# Design review: a nanobody against an Enterobacter DUF1311 domain-containing protein

Target, the Enterobacter DUF1311 domain-containing protein (possibly a single domain of it): MKVIYQKIYTIIESRNVPDVAKNFELAQKSWLVSRENWCDVQGFMIGSPMYSVFRMDMNISRVDDLNDLLDQIQN

Starting nanobody, numbered sequentially along the chain: QVQLVESGGGLVQAEGSLRLSCLVSGDDISNNLVGWYRQAPGKQREFVARIFVIGYTEYADSVRGRFTISKDNSKKTLYLQMGSLQPEDTAVYYCRLTSSRYYWGQGTQVTVSS

Predicted structure:
């Protein structure tokens, strides 16, 4: 996740659009909060051993979304 | 009004250490990317280090392993711990905050003598 995120940021910065760069950063911060809150609900209601499984599934999905964005803006 | 004020620059011998500080007023550094840039005489300003909002750090290859960027959100202060300093590190160091636009400090001179 980190490497993909940094690559996207570098492209956004190269286009000199700091407001877009800020929004990209805030979007990821909000997603991390959402992931934690959602995993806490699922871990409490279903079972704490499942917390890491739910967290991993969300991370994989986010990595796919970030890769899709990177693929579209690299050109 | 957003203002950035660098401090901690000076003259240091090669292999020495310095810690730079950047006090940010008028905005919060917890929700804005902050970083350090430098400009040597006759050269373009170059990236040194940054902290992303989500906490990732990134370094220029020339400083990786020697410099450490950190921040204290409650003090609204960005830091650069510079170790193993070389004459090639001689420059004016600037902090930058990324918000609706880029905000720059006035810079602090770092001079590394051999």
């Amino acid at each position: 996740m980190k490497v993909i995120y940094q690559k996207i940021y570098t492209i956004i910065e190269s286009r000199n659009v700091p407001d877009v760069a800020k929004n990209f950063e805030l979007a990821q911060k909000s997603w991390l909060v959402s992931r934690e809150n959602w995993c806490d609900v699922q871990g409490f209601m279903i079972g704490s051993p499942m917390y890491s499984v739910f967290r991993m599934d969300m991370n994989i999905s986010r990595v796919d979304d970030l890769n899709d964005l990177l693929d579209q803006i690299q050109n | 009004q957003v203002q950035l004020v660098e401090s901690g620059g000076g003259l240091v011998q090669a292999e020495g250490s310095l810690r730079l500080s950047c006090l940010v007023s008028g905005d919060d550094i917890s929700n804005n990317l902050v970083g350090w840039y430098r400009q040597a005489p006759g050269k373009q300003r170059e990236f040194v280090a940054r902290i992303f909002v989500i906490g990732y750090t990134e370094y220029a290859d020339s400083v990786r392993g020697r410099f450490t960027i950190s921040k204290d959100n409650s003090k609204k202060t960005l830091y650069l711990q510079m170790g193993s300093l070389q004459p090639e590190d001689t420059a004016v160091y600037y902090c930058r905050l990324t918000s609706s636009r880029y905000y720059w400090g006035q810079g602090t001179q770092v001079t590394v003598s051999s």

All structures and binding effects described here were predicted by computation, and none is an experimental finding.

## Step 1: V53T + I54L

In the binder's CDR2, Val53 lay against target Glu25 and Lys29, with a backbone hydrogen bond to Glu25. Its neighbor Ile54 touched target Tyr5, Gln28, Lys29 and Leu32. With both replacements, the prediction left the current lead, still the starting nanobody, as the better binder.

Thr53 added a hydrogen bond to Glu25 but lost Lys29, while Leu54 kept isoleucine's partners. Elsewhere, binder Tyr102 reached target Asn16 and binder Asn31 left target Leu26. The new polar bond may not have repaid the lost nonpolar contact.

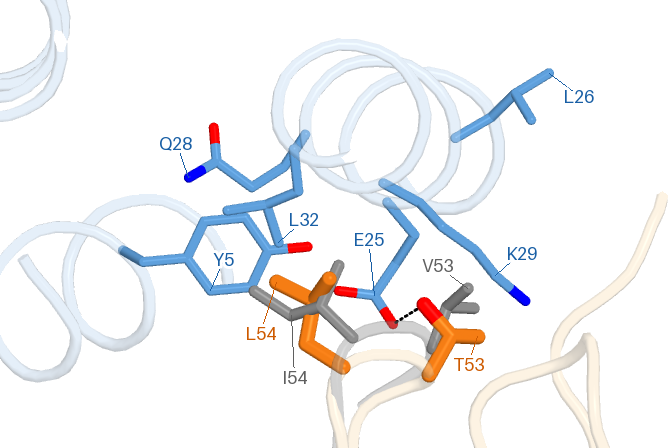
V53T + I54L near target Glu25, Gln28, Lys29 and Leu32, with old side chains in gray, new ones in orange and target residues in blue. The close-ups each come from a single predicted structure, whose polar contacts are dashed; the text goes by what most predictions agree on, which may be fewer bonds.

## Step 2: N32Q + F52N

Binder Asn32, in CDR1, hydrogen-bonded to target Lys22, and Phe52, in CDR2, sat among target Tyr5, Gln6, Tyr9 and Glu25. The predicted binding outcome, relative to the current lead, was a large loss.

The variant could not be placed reliably on the target. A small amide probably could not fill the space of the phenyl ring, though the longer side chain at 32 may also have mattered.

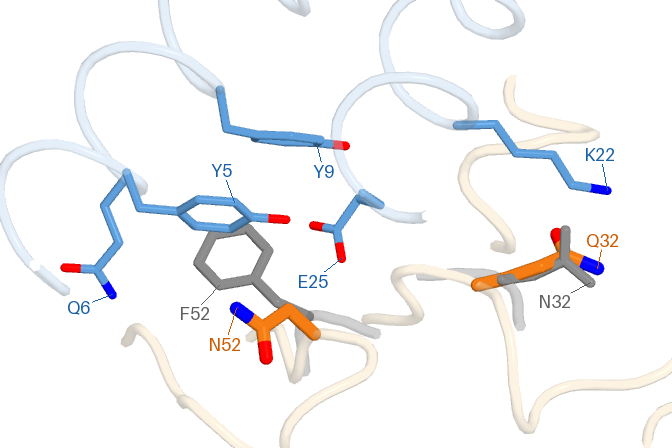
N32Q + F52N laid onto the earlier design's pose, with target Tyr5, Tyr9, Lys22 and Glu25.

## Step 3: Y56L + Y102Q

The binder's Tyr56, in CDR2, rested against target Lys2 and Tyr5, and its Tyr102, in CDR3, against target Pro18. Carrying these replacements, the binder was expected to interact far more weakly than the current lead.

No dependable complex emerged. Flat rings pair well with proline, tyrosine and the aliphatic part of lysine, so losing either ring could have been responsible.

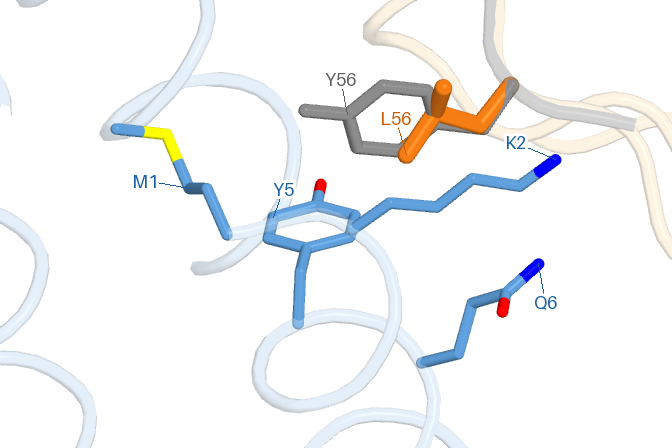
Y56L laid onto the earlier design's pose, beside target Met1, Lys2, Tyr5 and Gln6.

## Step 4: Y56W + R101F

Binder Tyr56 again began against target Lys2 and Tyr5, while Arg101, in CDR3, only grazed target Pro18. The computed verdict for binding was improvement, and this variant became the current lead.

Trp56 kept both partners and extended to target Met1, whereas Phe101 remained peripheral. Binder Glu58 now met target Gln6, binder Arg96 hydrogen-bonded to target Tyr9, and binder Tyr102 reached target Asn16. Binder Asn31 and Ile54 lost target Leu26 and Tyr5, respectively. Wider coverage by the indole was a plausible cause, although it was not tested alone.

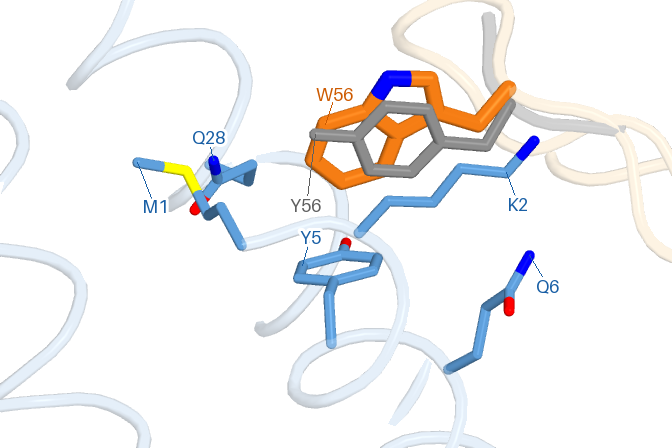
Y56W beside target Met1, Lys2, Tyr5, Gln6 and Gln28.

## Step 5: E58Q + S99Y

Binder Glu58, in CDR2, touched target Gln6, and Ser99, in CDR3, hydrogen-bonded to target Lys22. Once both were replaced, the current lead was predicted to be much the better binder.

The binding position was uncertain. Glutamine preserves glutamate's shape, so suspicion fell mainly on tyrosine, which may have been too bulky for serine's place.

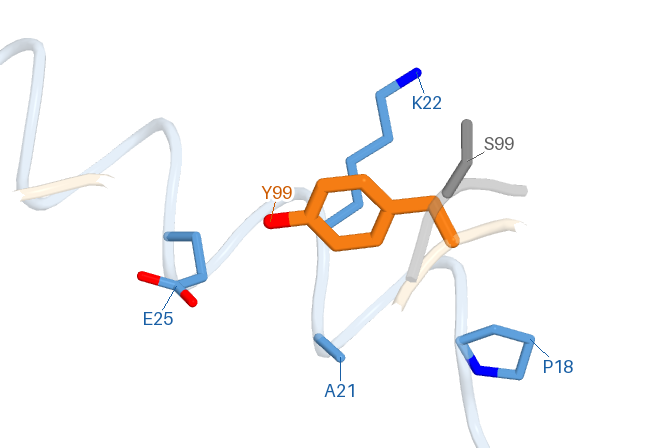
S99Y near target Pro18, Ala21, Lys22 and Glu25.

## Step 6: L33F + T57D

Binder Leu33, in CDR1, leaned on target Tyr9, and the backbone of Thr57, in CDR2, hydrogen-bonded to target Lys2 and Gln6. Against the current lead, the modelled outcome was a heavy loss of binding.

There was no trustworthy arrangement to inspect. Phenylalanine may have crowded the Tyr9 region, or aspartate may have unsettled the backbone that made those bonds.

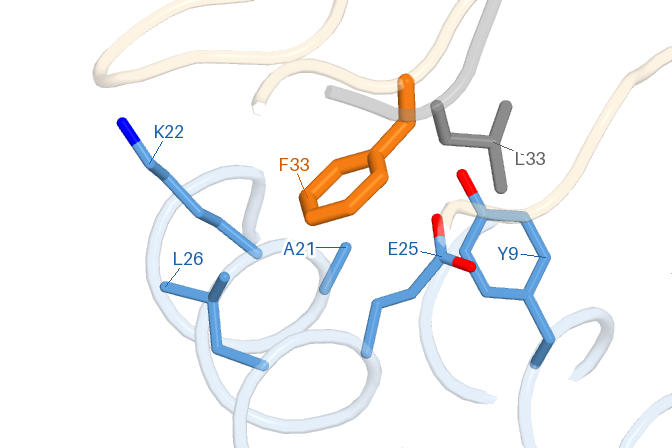
L33F near target Tyr9, Ala21, Lys22, Glu25 and Leu26.

## Step 7: E58Q + Y102D

Binder Glu58 lay against target Gln6, and binder Tyr102 against target Asn16 and Pro18. With these replacements, the predicted interaction was weaker than that of the current lead.

Gln58 held on to Gln6, but Asp102 retained only Pro18. The hydrogen bonds from binder Arg96 to target Tyr9 and from binder Ser99 to target Lys22 also disappeared. A short, charged side chain probably covered this patch poorly and let CDR3 loosen.

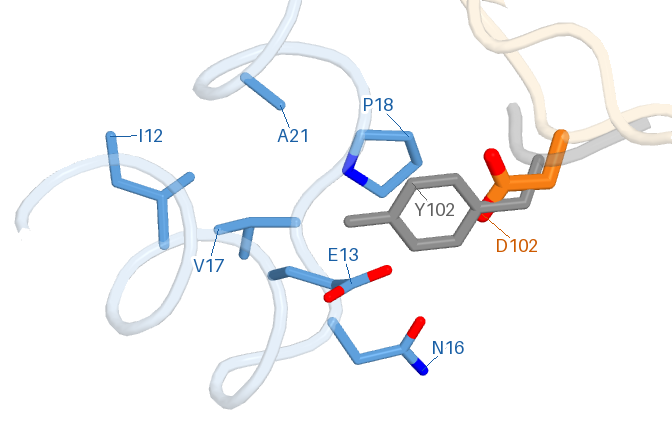
Y102D near target Glu13, Asn16, Pro18 and Ala21.

## Step 8: W56Q + S99V

The binder's Trp56 covered target Met1, Lys2 and Tyr5, and its Ser99 bonded to target Lys22. The predicted verdict on this pair was severe impairment of binding relative to the current lead.

No convincing fit was found. Glutamine lacks the indole's broad face and valine lacks serine's hydroxyl, so either could have contributed.

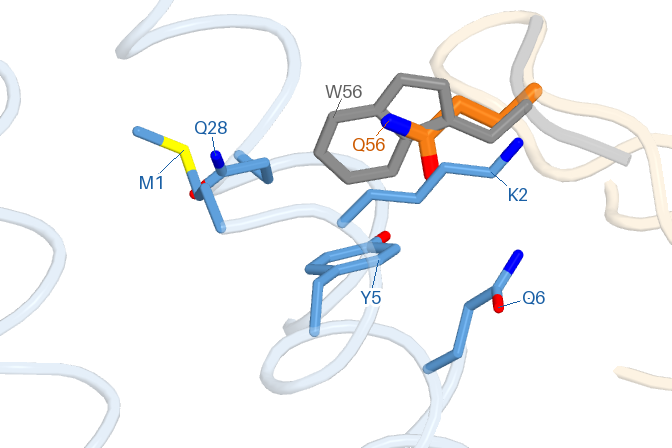
W56Q beside target Met1, Lys2, Tyr5, Gln6 and Gln28.

## Step 9: F52P + S99V

Binder Phe52 was nestled among target Tyr5, Gln6, Tyr9 and Glu25, while binder Ser99 supplied its bond to target Lys22. The current lead was expected to outperform this variant by a wide margin.

The complex was left unresolved. Proline removes the aromatic ring and constrains the backbone, which may have distorted CDR2. As in step 8, valine's share was unknown.

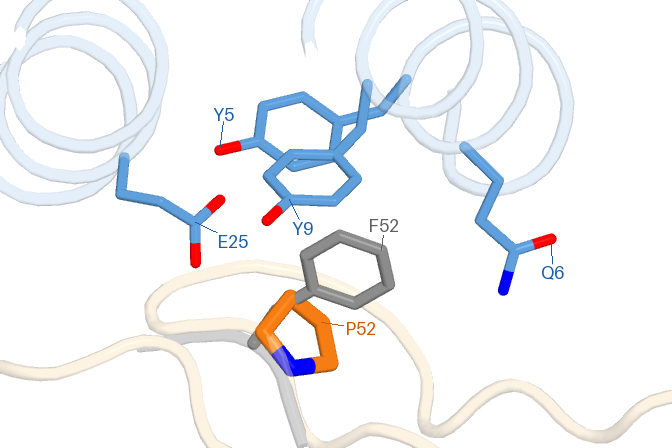
F52P laid onto the earlier design's pose, with target Tyr5, Gln6, Tyr9 and Glu25.

## Step 10: R50K + F52L + S99N + Y102K

Binder Arg50, in CDR2, lay along target Tyr9 and formed a salt bridge with target Glu13. The binder's Phe52, Ser99 and Tyr102 engaged the target around Tyr5, Lys22 and Pro18, respectively. The computed binding outcome was a large loss against the current lead.

The prediction settled on no reliable orientation. Lysine kept the charge at 50 without arginine's flat guanidinium group, and the rings at 52 and 102 were gone. The combined loss of planar surface may have been too much.

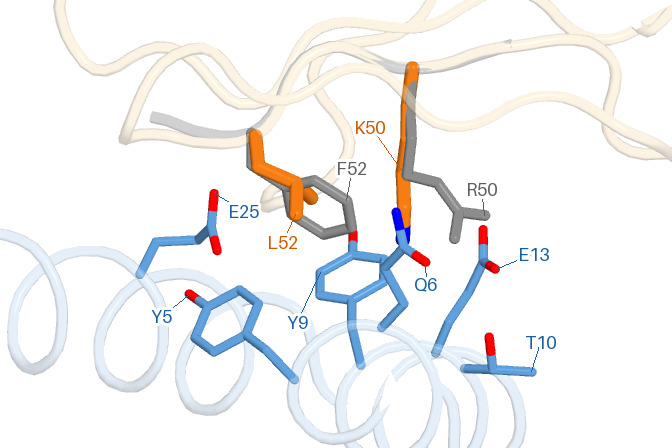
R50K + F52L laid onto the earlier design's pose, with target Tyr5, Gln6, Tyr9 and Glu13.

## Step 11: L33G + E58Q + S100G + Y102W

Binder Leu33 touched target Tyr9, and binder Glu58 touched target Gln6. In CDR3, Ser100 skimmed target Pro18, Asp19 and Lys22, and Tyr102 met target Asn16 and Pro18. Carrying these replacements, the binder was predicted to interact more strongly than the current lead, and it took over that role.

Trp102 spread across target Glu13, Asn16, Pro18 and Ala21 and hydrogen-bonded to Asn16. Gly33 gave up Tyr9 and only brushed target Glu25, Gln58 and Gly100 kept their predecessors' partners, and binder Thr98 eased away from Pro18. The indole, a large surface with a hydrogen-bond donor, offered the likeliest explanation, though the glycines might also have helped the loops settle.

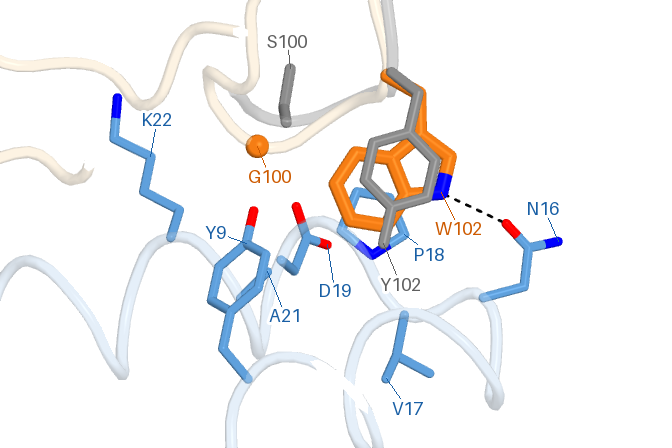
S100G + Y102W near target Asn16, Pro18, Asp19, Ala21 and Lys22.

## Step 12: R50N + F52W + I54P + S99N

The binder's Arg50 bridged to target Glu13, and its Phe52 sat by target Tyr5 and Tyr9. Binder Ile54 touched target Gln28, Lys29 and Leu32, and binder Ser99 bonded to target Lys22. The modelled verdict was marked impairment of binding compared with the current lead.

No credible placement resulted. Asparagine could not preserve the salt bridge, and proline may have bent CDR2, so this step said little about tryptophan at 52 by itself.

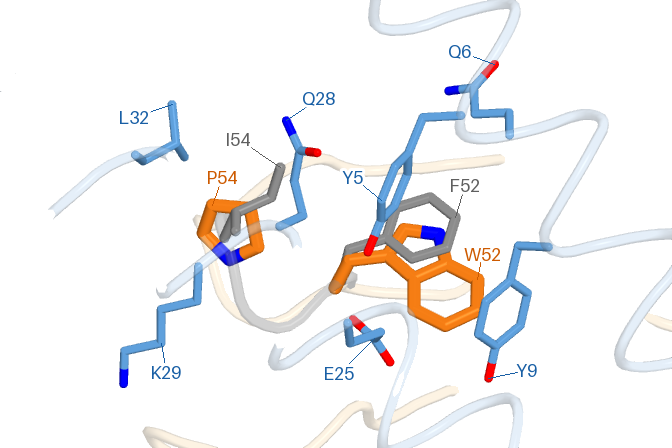
F52W + I54P laid onto the earlier design's pose, with target Tyr5, Tyr9, Gln28, Lys29 and Leu32.

## Step 13: F52L + W56Q + T57N + G100Y

Binder Phe52 and Trp56 both touched target Tyr5, the backbone of binder Thr57 bonded to target Gln6, and binder Gly100 sat loosely near target Pro18, Asp19 and Lys22. After these replacements, the current lead remained by far the better predicted binder.

The variant's position was unreliable. Stripping both rings from around Tyr5 probably removed an anchor, although the other replacements could have added to the cost.

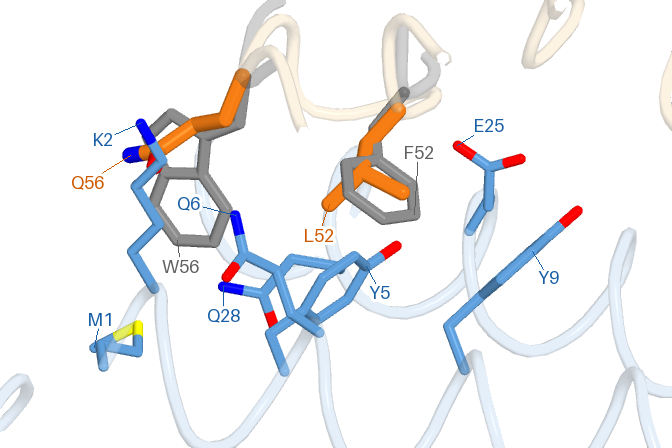
F52L + W56Q laid onto the earlier design's pose, with target Met1, Lys2, Tyr5 and Tyr9.

## Step 14: V53N + R96Y + T98M + S99Y

Binder Val53 touched target Glu25 and Lys29. In CDR3, Arg96 bonded to target Tyr9 and formed a salt bridge with Glu13, Thr98 lightly met target Tyr9, Pro18, Ala21 and Lys22, and Ser99 bonded to Lys22. The expected outcome for binding was a steep loss from the current lead.

No well-defined complex was obtained. Likely causes included the missing positive charge beside Glu13 and the extra bulk at 98 and 99.

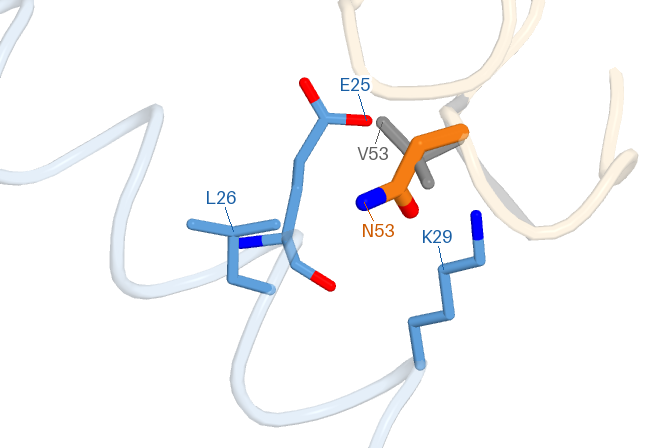
V53N near target Glu25, Leu26 and Lys29.

## Step 15: N31W + R50F + W56L + G100E

Binder Asn31, in CDR1, hydrogen-bonded to target Lys29. The binder's Arg50 engaged target Tyr9 and Glu13, its Trp56 covered target Met1, Lys2 and Tyr5, and its Gly100 was close to target Asp19. So altered, the binder formed a far weaker modelled interaction than the current lead.

Its placement was too uncertain to read. The replacements removed a salt-bridge partner, shrank the side chain at 56 and put an acid near Asp19, any of which might have hurt.

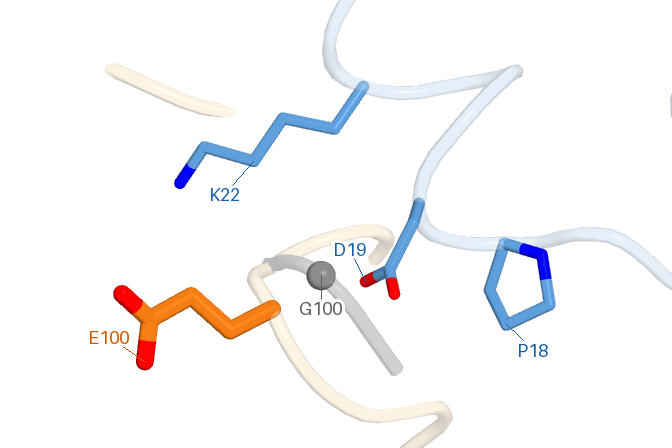
G100E laid onto the earlier design's pose, near target Pro18, Asp19 and Lys22.

## Step 16: N31D + T98S

Binder Asn31 hydrogen-bonded to target Lys29, while binder Thr98 had only glancing contact with target Tyr9, Pro18, Ala21 and Lys22. The predicted verdict for binding was improvement, making this variant the current lead.

Asp31 formed a salt bridge with Lys29 and a backbone hydrogen bond to Lys22. Ser98 just grazed Tyr9, and binder Trp102 lost contact with target Glu13. A negative charge beside the lysines plausibly explained the gain, though a contribution from the smaller serine could not be excluded.

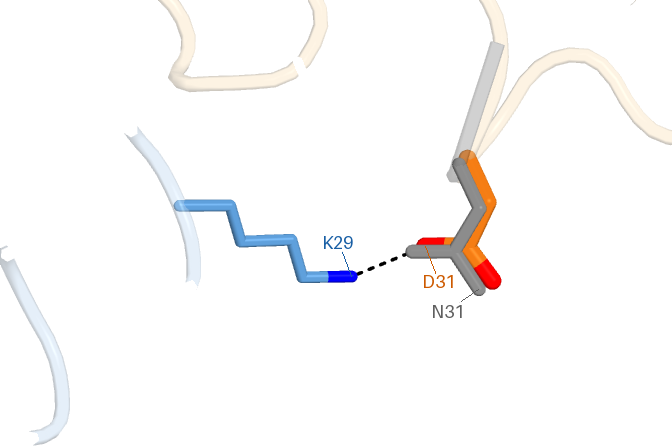
N31D beside target Lys29.

## Step 17: G33S + F52H + R96H + G100N

Binder Gly33 and Gly100 lay lightly against the target near Glu25 and Pro18, respectively. Binder Phe52 sat among target Tyr5, Gln6, Tyr9 and Glu25, and binder Arg96 held target Tyr9 and Glu13. The current lead was predicted to bind far better than the resulting variant.

No binding mode could be trusted. Histidine is more polar than phenylalanine, and shorter than arginine and usually uncharged, so it may have served poorly in both places.

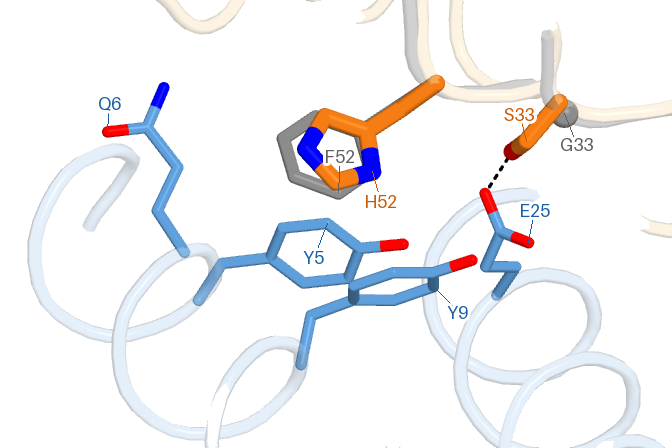
G33S + F52H near target Tyr5, Gln6, Tyr9 and Glu25.

## Step 18: N32Y + W102Y

Binder Asn32 hydrogen-bonded to target Lys22, while binder Trp102 bonded to target Asn16 and rested on Pro18 and Ala21. The computed binding outcome was a large loss relative to the current lead.

The model gave no secure fit. Earlier leads had accommodated Tyr102, which pointed toward the bulky replacement at 32, although giving up the indole probably cost something too.

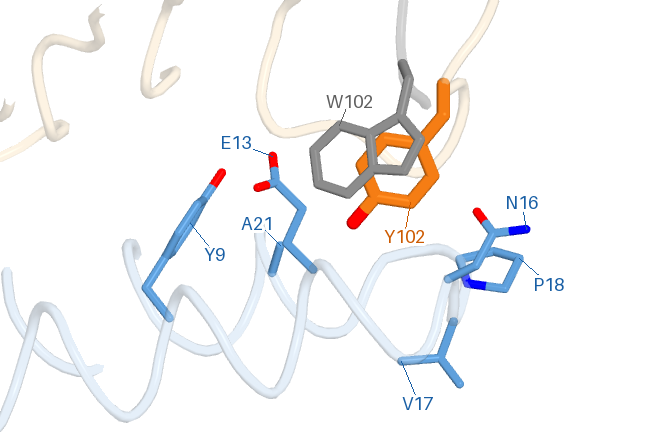
W102Y near target Glu13, Asn16, Pro18 and Ala21.

## The resulting design

The best design was the lead from step 16, carrying N31D + L33G + Y56W + E58Q + T98S + S100G + R101F + Y102W. It was predicted to bind far better than the starting nanobody, with moderate confidence in the modelled interface.

Its sequence was: QVQLVESGGGLVQAEGSLRLSCLVSGDDISDNGVGWYRQAPGKQREFVARIFVIGWTQYADSVRGRFTISKDNSKKTLYLQMGSLQPEDTAVYYCRLSSGFWYWGQGTQVTVSS

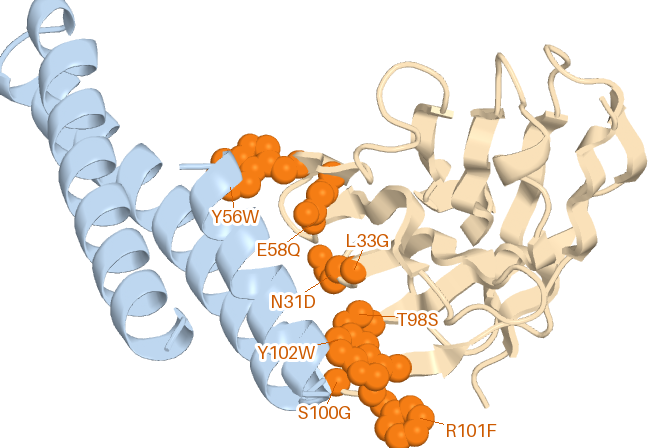
The whole final complex, with the target in pale blue, the binder in pale orange and side chains that differ from the start as orange spheres.

## What the predictions favored for this target

The predictions favored broad aromatic side chains on this mostly helical surface: binder Trp56 over target Met1, Lys2 and Tyr5, binder Phe52 between target Tyr5 and Tyr9, and binder Trp102 at target Asn16, Pro18 and Ala21. They also favored complementary charges, with binder Arg50 and Arg96 at target Glu13, supported by a hydrogen bond from framework Tyr37, and binder Asp31 at target Lys29.

Around these, the best design kept the binder's aliphatic Val53 and Ile54 along the target stretch from Glu25 to Leu32, Asn32 bonded to target Lys22, and the Thr57 backbone bonded to target Lys2 and Gln6. Binder positions 33 and 98 to 100 held small side chains.

The predictions disfavored variants that put nonaromatic residues at binder positions 56 or 102, replaced Phe52 or either interface arginine, or enlarged Asn32 or Ser99. Ser99 was worth keeping on that evidence even though its bond to Lys22 was not evident in the final model. Since every step combined replacements, each of these preferences remained an inference.